# Reading an Antibody Interface on Quinol Monooxygenase YgiN

The target is quinol monooxygenase YgiN from Hyphomicrobiales, and the binder is an antibody Fv with a heavy chain (HC) and a light chain (LC).

Target sequence: MSYIVVARWVAKKEHQGDIERILQEFVPQCLTEPGCRSFVAHQSVERPQEFLLYEHYGEEKDFTDHQATSHFKELVLQRAVPLLESRERVPYRILA

Starting design: VH: QVQLVQSGAEVKKPGASVKVSCKASGYTFTDDYMHWVRQAPGQGLEWMGWISPKDGKTNFAQIFQGRVTLTRDTSISTAYMDLNRLKSDDTAVYYCARDDLDFPGSVSIVLDVWGAGTTVTVSS VL: DIQMTQSPSSLSASVGDRVTITCQASQDTGEPVNWYQQQPGKAPKLLIYDTSKLQTGVPSRFSGSGSGTDFTFTISSLQPEDIGTYYCQQYYQALTFGGGTKLEIK

The predicted pose of the binder on its target:
């Protein structure tokens, strides 16, 4: 039932501050989505270019709906992605 | 109906610059992104970059960095592509294409409406 | 950056034939693929988005499928007006087109 997504972003050297600002704008908009139960963006204490996004959706369709939002397309695909060295995204299910 | 109308053909010498315009109608110009794509004679499509008309932010393909400038005038719903230090291999048709942020049900970047293209010829 | 390799680069087929074009990404990005048609002398036109969805007004003889690195575009029964060049496109770090497939009618 629940659908968990863990995303790991590594910002380009000069752009960690830009990614911080993008995430600060993006997370509140994700939380307006009916299917997004929680969304927490984290920055590594030791490696501030590295970010971890913990995303909790009601079901897999809610994640697809999240990707179809204008805020995802603009803030993630258009704005953030060009400023990243790498990104990955892995689904999980809750065990405990 | 959504339309993108581009400026006319250009003939340039190596080392010159060219400015191509793309006038949008049938939608709110500031709601969507504008991309530029070129096509050399007999070749495939090559993405150049995008502009957000709302705030003027841009992103460019690596090979065009430092040579391409994208601008817009929101008062006349027009986007512009400037390419400088032209070389003969810049001879191509240059297209503008709309990236509709609200394109129904899409989870990716989709170029849904294209201009007819502007031929730029660079010859010595 | 991702590279998109289309196969074949050109093909010739008869009206009524089933036509298949493939597009291979250089790595599995998890991203979908879009397909465009460019008829001679015209701008590209969107046919298929998000791998398998038809754009409004596109005939049902066109279809798309695939996942991972391998994507397929199919015309179930070729018509004379389908002549042109077909391009796949993906967005991962940048917007990338395949090299194109030129389709001719015998």

Every structure and every binding outcome below comes from a computer model; none has been measured in the laboratory. Residues are numbered sequentially along each chain shown, not by an antibody scheme.

## HC S52N/K57T

Both substitutions fall in CDR-H2. In the starting design, the first baseline, S52 makes only slight contact with target R79. K57 packs against the same arginine despite their like charges.

The outcome of HC S52N/K57T is predicted to be no real change in binding to the target. Neither N52 nor T57 keeps a steady contact. HC Y33 loses its hydrogen bonds to target E74 and R79, while HC W50 gains packing on P82 and HC L101 on Q78. Relief from the K57–R79 repulsion may offset the lost packing. The baseline stays as it was.

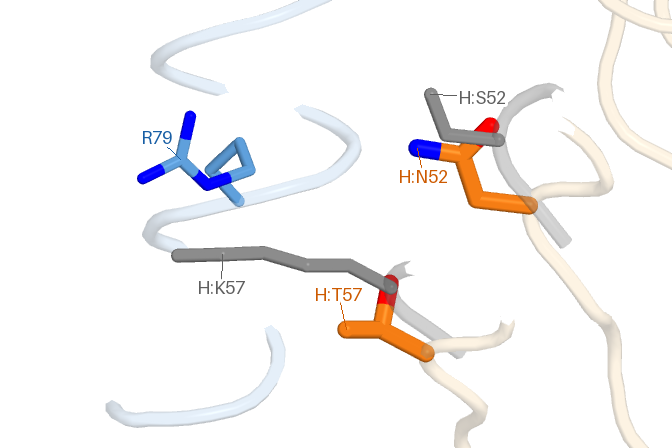
Old side chains in gray and new ones in orange show HC S52N and K57T beside target R79 in blue. In every panel, a dashed line is a polar contact in that particular model; some don't hold up in repeat predictions, and the text doesn't count them.

## HC H35Q/LC Q55E

HC H35, in CDR-H1, lies at the edge of contact with target Q78. LC Q55, in CDR-L2, has no steady target contact.

Flag on HC H35Q/LC Q55E: a possible affinity gain, by prediction. Q35 still grazes Q78 and E55 still touches nothing, so the contacts do not explain the result, and the pair cannot be separated. Both substitutions are carried forward into the new baseline.

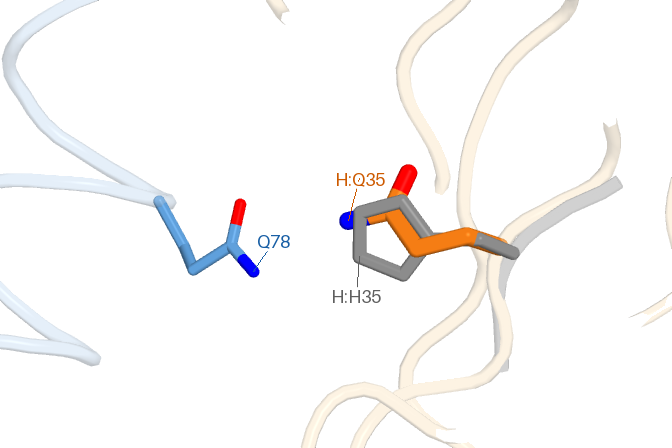
HC H35Q is shown near target Q78.

## HC D102T/I109E

Both positions are in CDR-H3. D102 sits loosely near target S70 and K73, and I109 packs on L77 and Q78.

Next to the baseline, the HC D102T/I109E variant is predicted to bind the target far worse. E109 keeps the packing and even adds a hydrogen bond to Q78, while T102 stays only marginally near K73. Elsewhere, HC Y33 loses its hydrogen bond to E74 and HC L101 its packing there. A likely cost is placing a charged side chain against the greasy L77, though the two substitutions are not tested apart. The baseline is kept.

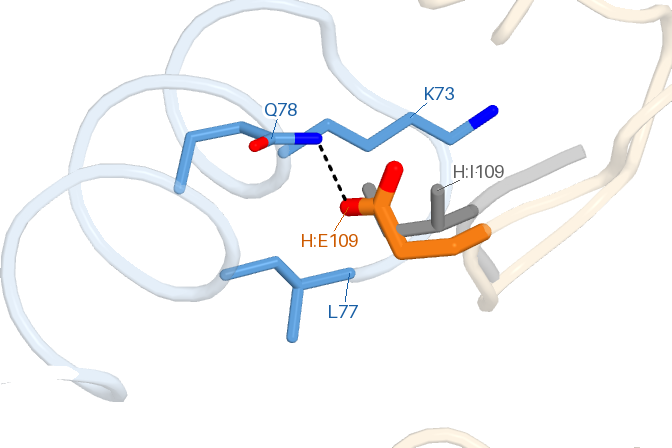
HC I109E is shown with target K73, L77 and Q78.

## HC Y33F

Y33, in CDR-H1, hydrogen-bonds to target E74 and R79 and packs on E74 and Q78. Phenylalanine keeps the ring and removes the hydroxyl.

The outcome of HC Y33F is predicted to be no real change in binding to the target. F33 retains the packing but not the hydrogen bonds. HC K54 gains a salt bridge with E74, which may compensate, while HC W50 loses its hydrogen bond to Q78 and HC K57 its packing on R79. The baseline is unchanged.

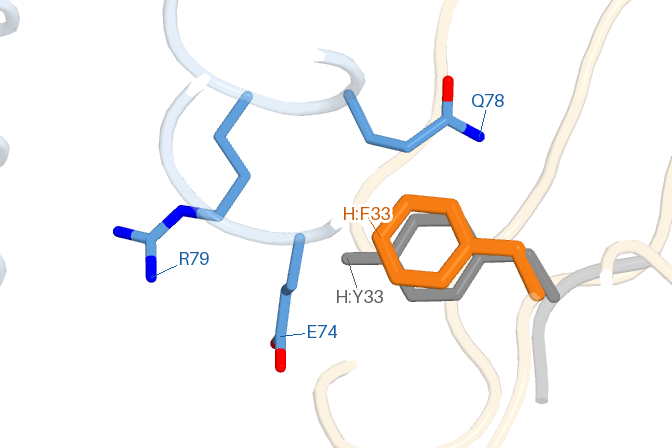
HC Y33F is shown with target E74, Q78 and R79.

## HC L101I/S106D

These CDR-H3 residues both hydrogen-bond to target K73 through their backbones. The L101 side chain also packs on K73 and E74.

Flag on HC L101I/S106D: a possible affinity loss, by prediction. I101 packs on S70, K73 and E74, and D106 forms a salt bridge with K73, but both backbone hydrogen bonds disappear. HC Y33 and W50 also lose hydrogen bonds, to E74 and Q78. The new charge pair may not repay what is lost around it. The baseline remains in place.

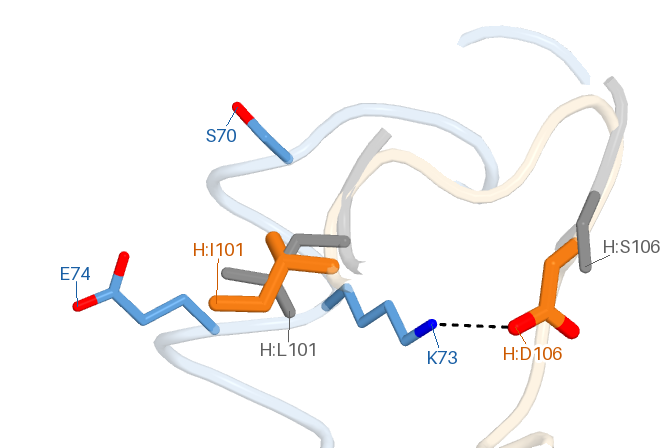
HC L101I and S106D are shown with target S70, K73 and E74.

## HC S52Y/V107H/LC G30E/Y92W

HC S52 and LC G30 make slight contact with target R79 and R89, respectively. HC V107, in CDR-H3, packs on Q67 and A68. LC Y92, in CDR-L3, packs on R87 and hydrogen-bonds with it through both its backbone and its side chain.

Next to the baseline, the HC S52Y/V107H/LC G30E/Y92W variant is predicted to bind the target far worse. H107 still packs on Q67 and A68, and W92 spreads over R87 and R89 but loses the side-chain hydrogen bond. Y52 and E30 add only slight contacts. HC D55 loses its salt bridge with R79, a plausible contributor, but no single substitution can be blamed. The baseline stands.

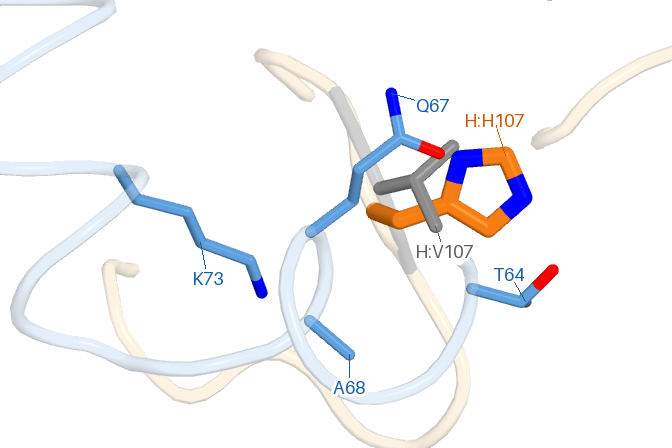
HC V107H is shown with target T64, Q67, A68 and K73.

## HC K57A/L101E/G105F/V107F

K57 packs on target R79, L101 on K73 and E74, and V107 on Q67 and A68. G105 only grazes A68.

The outcome of HC K57A/L101E/G105F/V107F is predicted to be a large loss of binding to the target. A57 retains a trace of contact with R79, F107 shifts to T64 and Q67, and F105 adds little. E101 now sits close to E74, and repulsion between these two acids is a likely part of the cost. The four changes remain entangled, and the baseline is retained.

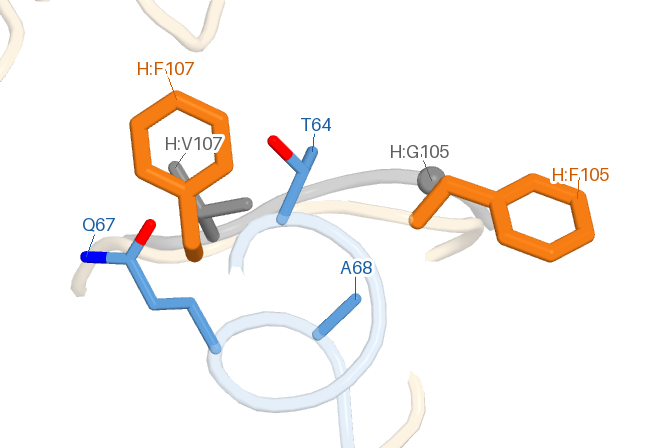
HC G105F and V107F are shown with target T64, Q67 and A68.

## HC F103G/S108T/LC G30Y/Y91M

HC F103 and S108 have slight contacts around target K73, with S108 also near L77. LC G30 lies beside R89. LC Y91, in CDR-L3, packs on L77 and V81, and its side chain hydrogen-bonds to the backbone of L77.

Flag on HC F103G/S108T/LC G30Y/Y91M: a possible affinity loss, by prediction. Y30 gains packing and a backbone hydrogen bond at R89, but M91 is left with only loose contacts. Methionine has no hydroxyl to replace tyrosine's hydrogen bond, which may matter here, although the set does not isolate it. The baseline does not move.

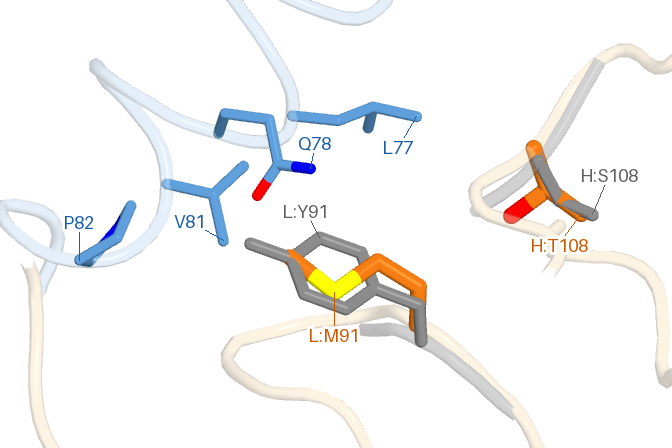
LC Y91M and HC S108T are shown with target L77, Q78, V81 and P82.

## HC V107T

V107 packs on target Q67 and A68. Threonine is similar in size but carries a hydroxyl.

Next to the baseline, the HC V107T variant is predicted to bind the target better. T107 packs on the same two residues, so the contact list alone does not account for the gain. A small side chain with some polarity may suit a surface shared by a glutamine and an alanine. This substitution stands alone, so the predicted gain belongs to it. T107 enters the new baseline.

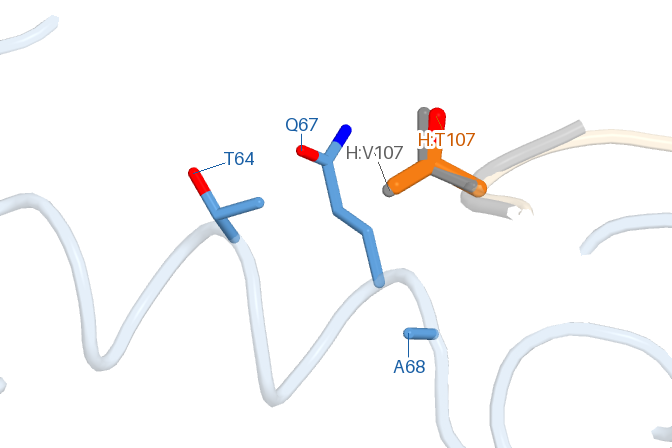
HC V107T is shown with target T64, Q67 and A68.

## HC Y33G/K57L/LC Y92F/A94S

HC Y33 hydrogen-bonds to target E74 and R79 and packs on E74 and Q78. HC K57 packs on R79 with a like charge. LC Y92 packs on R87 and hydrogen-bonds to it through its backbone, while LC A94 has no steady contact.

The outcome of HC Y33G/K57L/LC Y92F/A94S is predicted to be a gain in binding to the target. G33 only grazes Q78, but HC K54 forms a salt bridge with E74. L57 still packs on R79, F92 keeps both of its predecessor's contacts, and S94 touches nothing. Removing the like charge beside R79 may help, though credit cannot be divided. All four substitutions join the baseline.

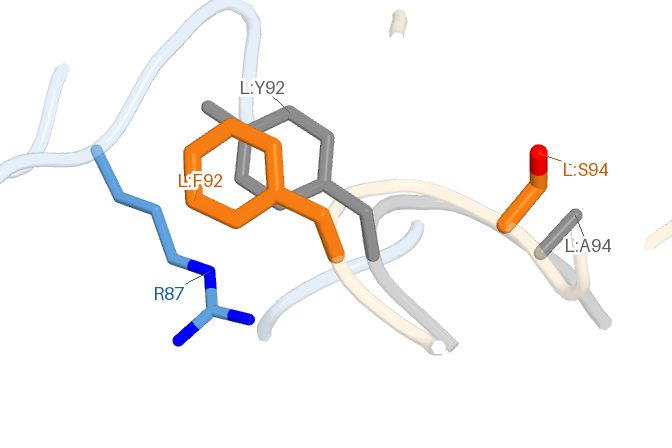
LC Y92F and A94S are shown near target R87.

## HC S106F/I109P

S106 hydrogen-bonds to target K73 through its backbone, and I109 packs on L77.

Flag on HC S106F/I109P: a possible large affinity loss, by prediction. The model places neither new residue reliably, so no replacement contacts can be read. Proline's rigidity may disturb the loop, but this remains a guess. The baseline carries on unaltered.

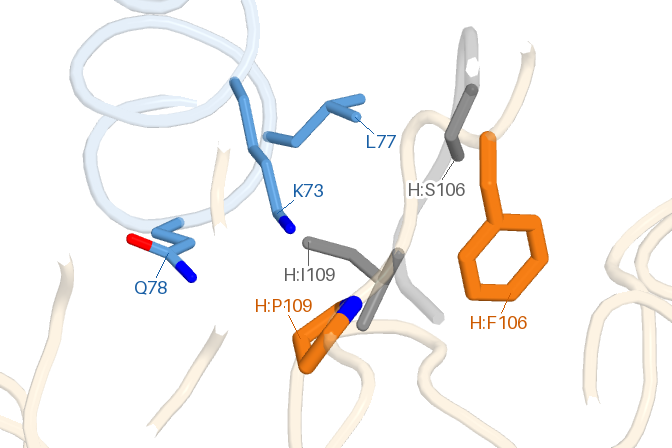
HC S106F and I109P are shown with target K73, L77 and Q78.

## HC D55S/L101G/F103Y/LC E31G

HC D55 forms a salt bridge with target R79, and LC E31, in CDR-L1, forms them with R87 and R89. HC L101 packs on K73, E74 and Q78. Both L101 and F103 hydrogen-bond to K73 through their backbones.

Next to the baseline, the HC D55S/L101G/F103Y/LC E31G variant is predicted to bind the target far worse. S55 has no steady contact, G101 and G31 have only traces, and Y103 keeps its backbone hydrogen bond. The likely reason is that two acids facing arginines are gone, but the leucine is lost with them. The baseline holds.

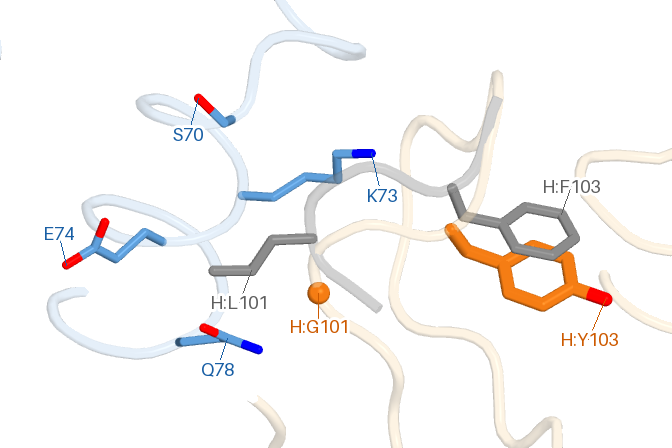
HC L101G and F103Y are shown with target S70, K73, E74 and Q78.

## HC L57A/N59K/S108G/LC T29I

HC L57 packs on target R79 and HC N59 on P82. HC S108 lies loosely by K73 and L77, and LC T29 has no steady contact.

The outcome of HC L57A/N59K/S108G/LC T29I is predicted to be a large loss of binding to the target. A57 barely reaches R79. K59 packs on R79, P82 and L83, yet brings a positive charge to an arginine, a plausible penalty. G108 and I29 change little in the contacts. The baseline is not replaced.

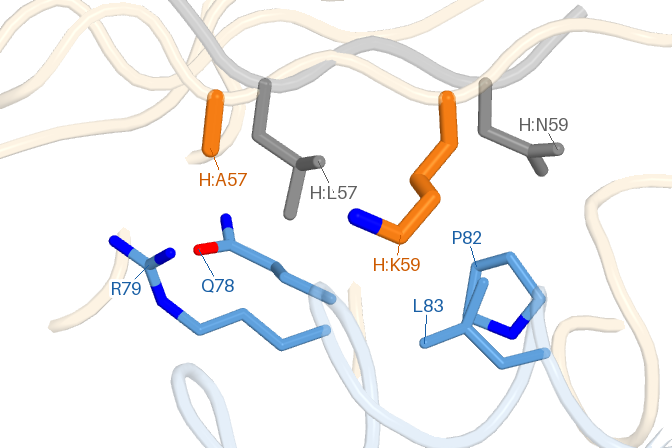
HC L57A and N59K are shown with target Q78, R79, P82 and L83.

## HC I109V/LC E31D

HC I109 packs on target L77, and LC E31 forms salt bridges with R87 and R89. Both replacements are shorter versions of the same chemistry.

Flag on HC I109V/LC E31D: a possible large affinity loss, by prediction. V109 still packs on L77, whereas D31 keeps only the salt bridge with R89. The shorter acid may not serve both arginines, though the valine could contribute too. The baseline persists.

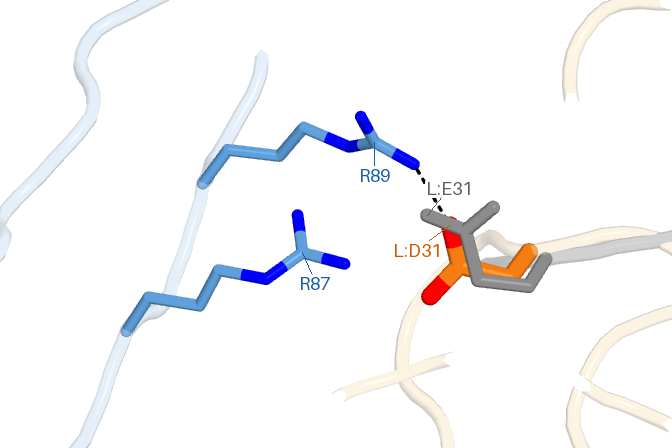
LC E31D is shown with target R87 and R89.

## LC E31L

E31 again starts with salt bridges to target R87 and R89. Leucine is of similar size but uncharged.

Next to the baseline, the LC E31L variant is predicted to bind the target far worse. L31 has no steady contact, and LC F92 loses both its packing on R87 and its backbone hydrogen bond to it. With no other substitution present, the loss traces to this position, probably because leucine cannot pair with the arginines' charge. E31 stays in the baseline.

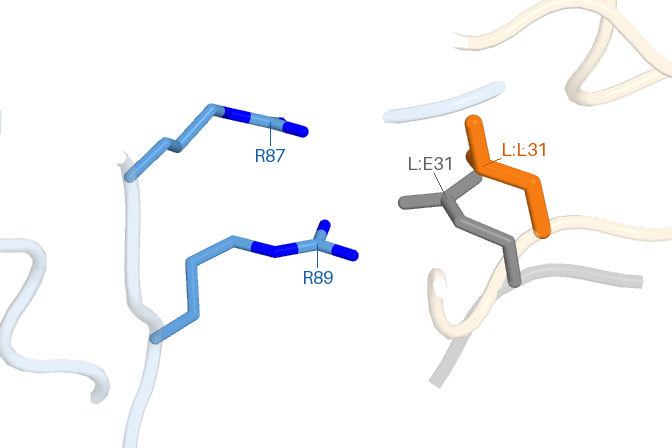
LC E31L is shown with target R87 and R89.

## HC N59Y

N59 packs on target P82 from CDR-H2. Tyrosine offers a larger, aromatic side chain with a hydroxyl.

The outcome of HC N59Y is predicted to be no real change in binding to the target. Y59 packs on P82 and L83, and its side chain hydrogen-bonds to the backbone of R79. The contacts do not explain why these additions bring no predicted gain. N59 is kept in the baseline.

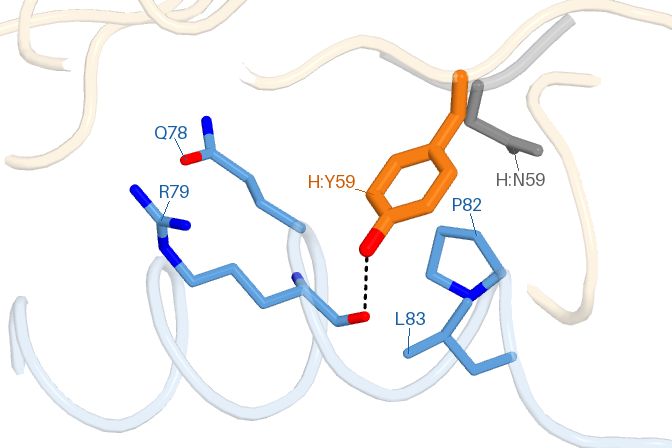
HC N59Y is shown with target Q78, R79, P82 and L83.

## HC W50T/N59I/L101G/T107S

W50 packs on target Q78, N59 on P82, L101 on K73, E74 and Q78, and T107 on Q67 and A68. L101 also supplies a backbone hydrogen bond to K73.

Flag on HC W50T/N59I/L101G/T107S: a possible large affinity loss, by prediction. None of the four new residues is placed reliably. Shrinking both W50 and L101 probably strips away packing, but the set cannot show which change matters most. The baseline is unchanged.

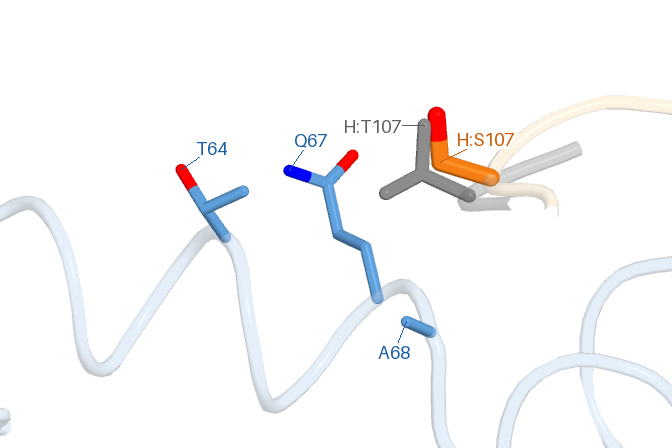
HC T107S is shown with target T64, Q67 and A68.

## The Final Design

The last baseline is the best design overall, and is predicted to bind far better than the start. It carries HC Y33G/H35Q/K57L/V107T and LC Q55E/Y92F/A94S.

Final design: VH: QVQLVQSGAEVKKPGASVKVSCKASGYTFTDDGMQWVRQAPGQGLEWMGWISPKDGLTNFAQIFQGRVTLTRDTSISTAYMDLNRLKSDDTAVYYCARDDLDFPGSTSIVLDVWGAGTTVTVSS VL: DIQMTQSPSSLSASVGDRVTITCQASQDTGEPVNWYQQQPGKAPKLLIYDTSKLETGVPSRFSGSGSGTDFTFTISSLQPEDIGTYYCQQYFQSLTFGGGTKLEIK

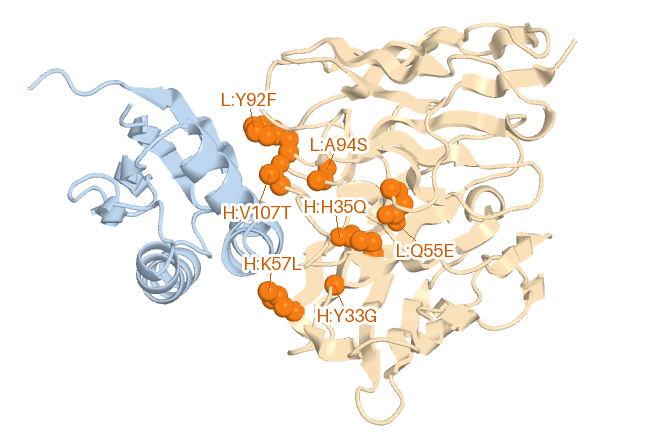
The whole final complex shows the target in pale blue and the binder in pale orange, with side chains that differ from the start as orange spheres.

## What This Target Wants from a Binder

The predictions favor acids facing the target's arginines. LC E31 is the clearest case: leucine alone causes a large predicted loss, and aspartate and glycine appear only in variants that fare far worse. HC D55 pairs with R79 in the same way, though its replacement is tested only in company.

Beside R79, HC 57 appears to favor an uncharged side chain large enough to pack. Leucine arrives in a gaining set, while alanine appears twice in sets with large losses. At HC 33, the tyrosine hydroxyl looks dispensable, and even glycine is tolerated in a gaining set.

In CDR-H3, the predictions favor a small, partly polar threonine at HC 107, over Q67 and A68. They also favor keeping leucine at HC 101 and isoleucine at HC 109, since every replacement tried there belongs to a losing variant. On the light chain, Y91 is best left alone on present evidence, and an aromatic residue suits LC 92, where phenylalanine does well in company but the bulkier tryptophan does not.

What to avoid is an acid near E74, a charge against L77, or an added positive charge near R79. Each of these warnings rests on combined substitutions, so each is a lead to test rather than a rule.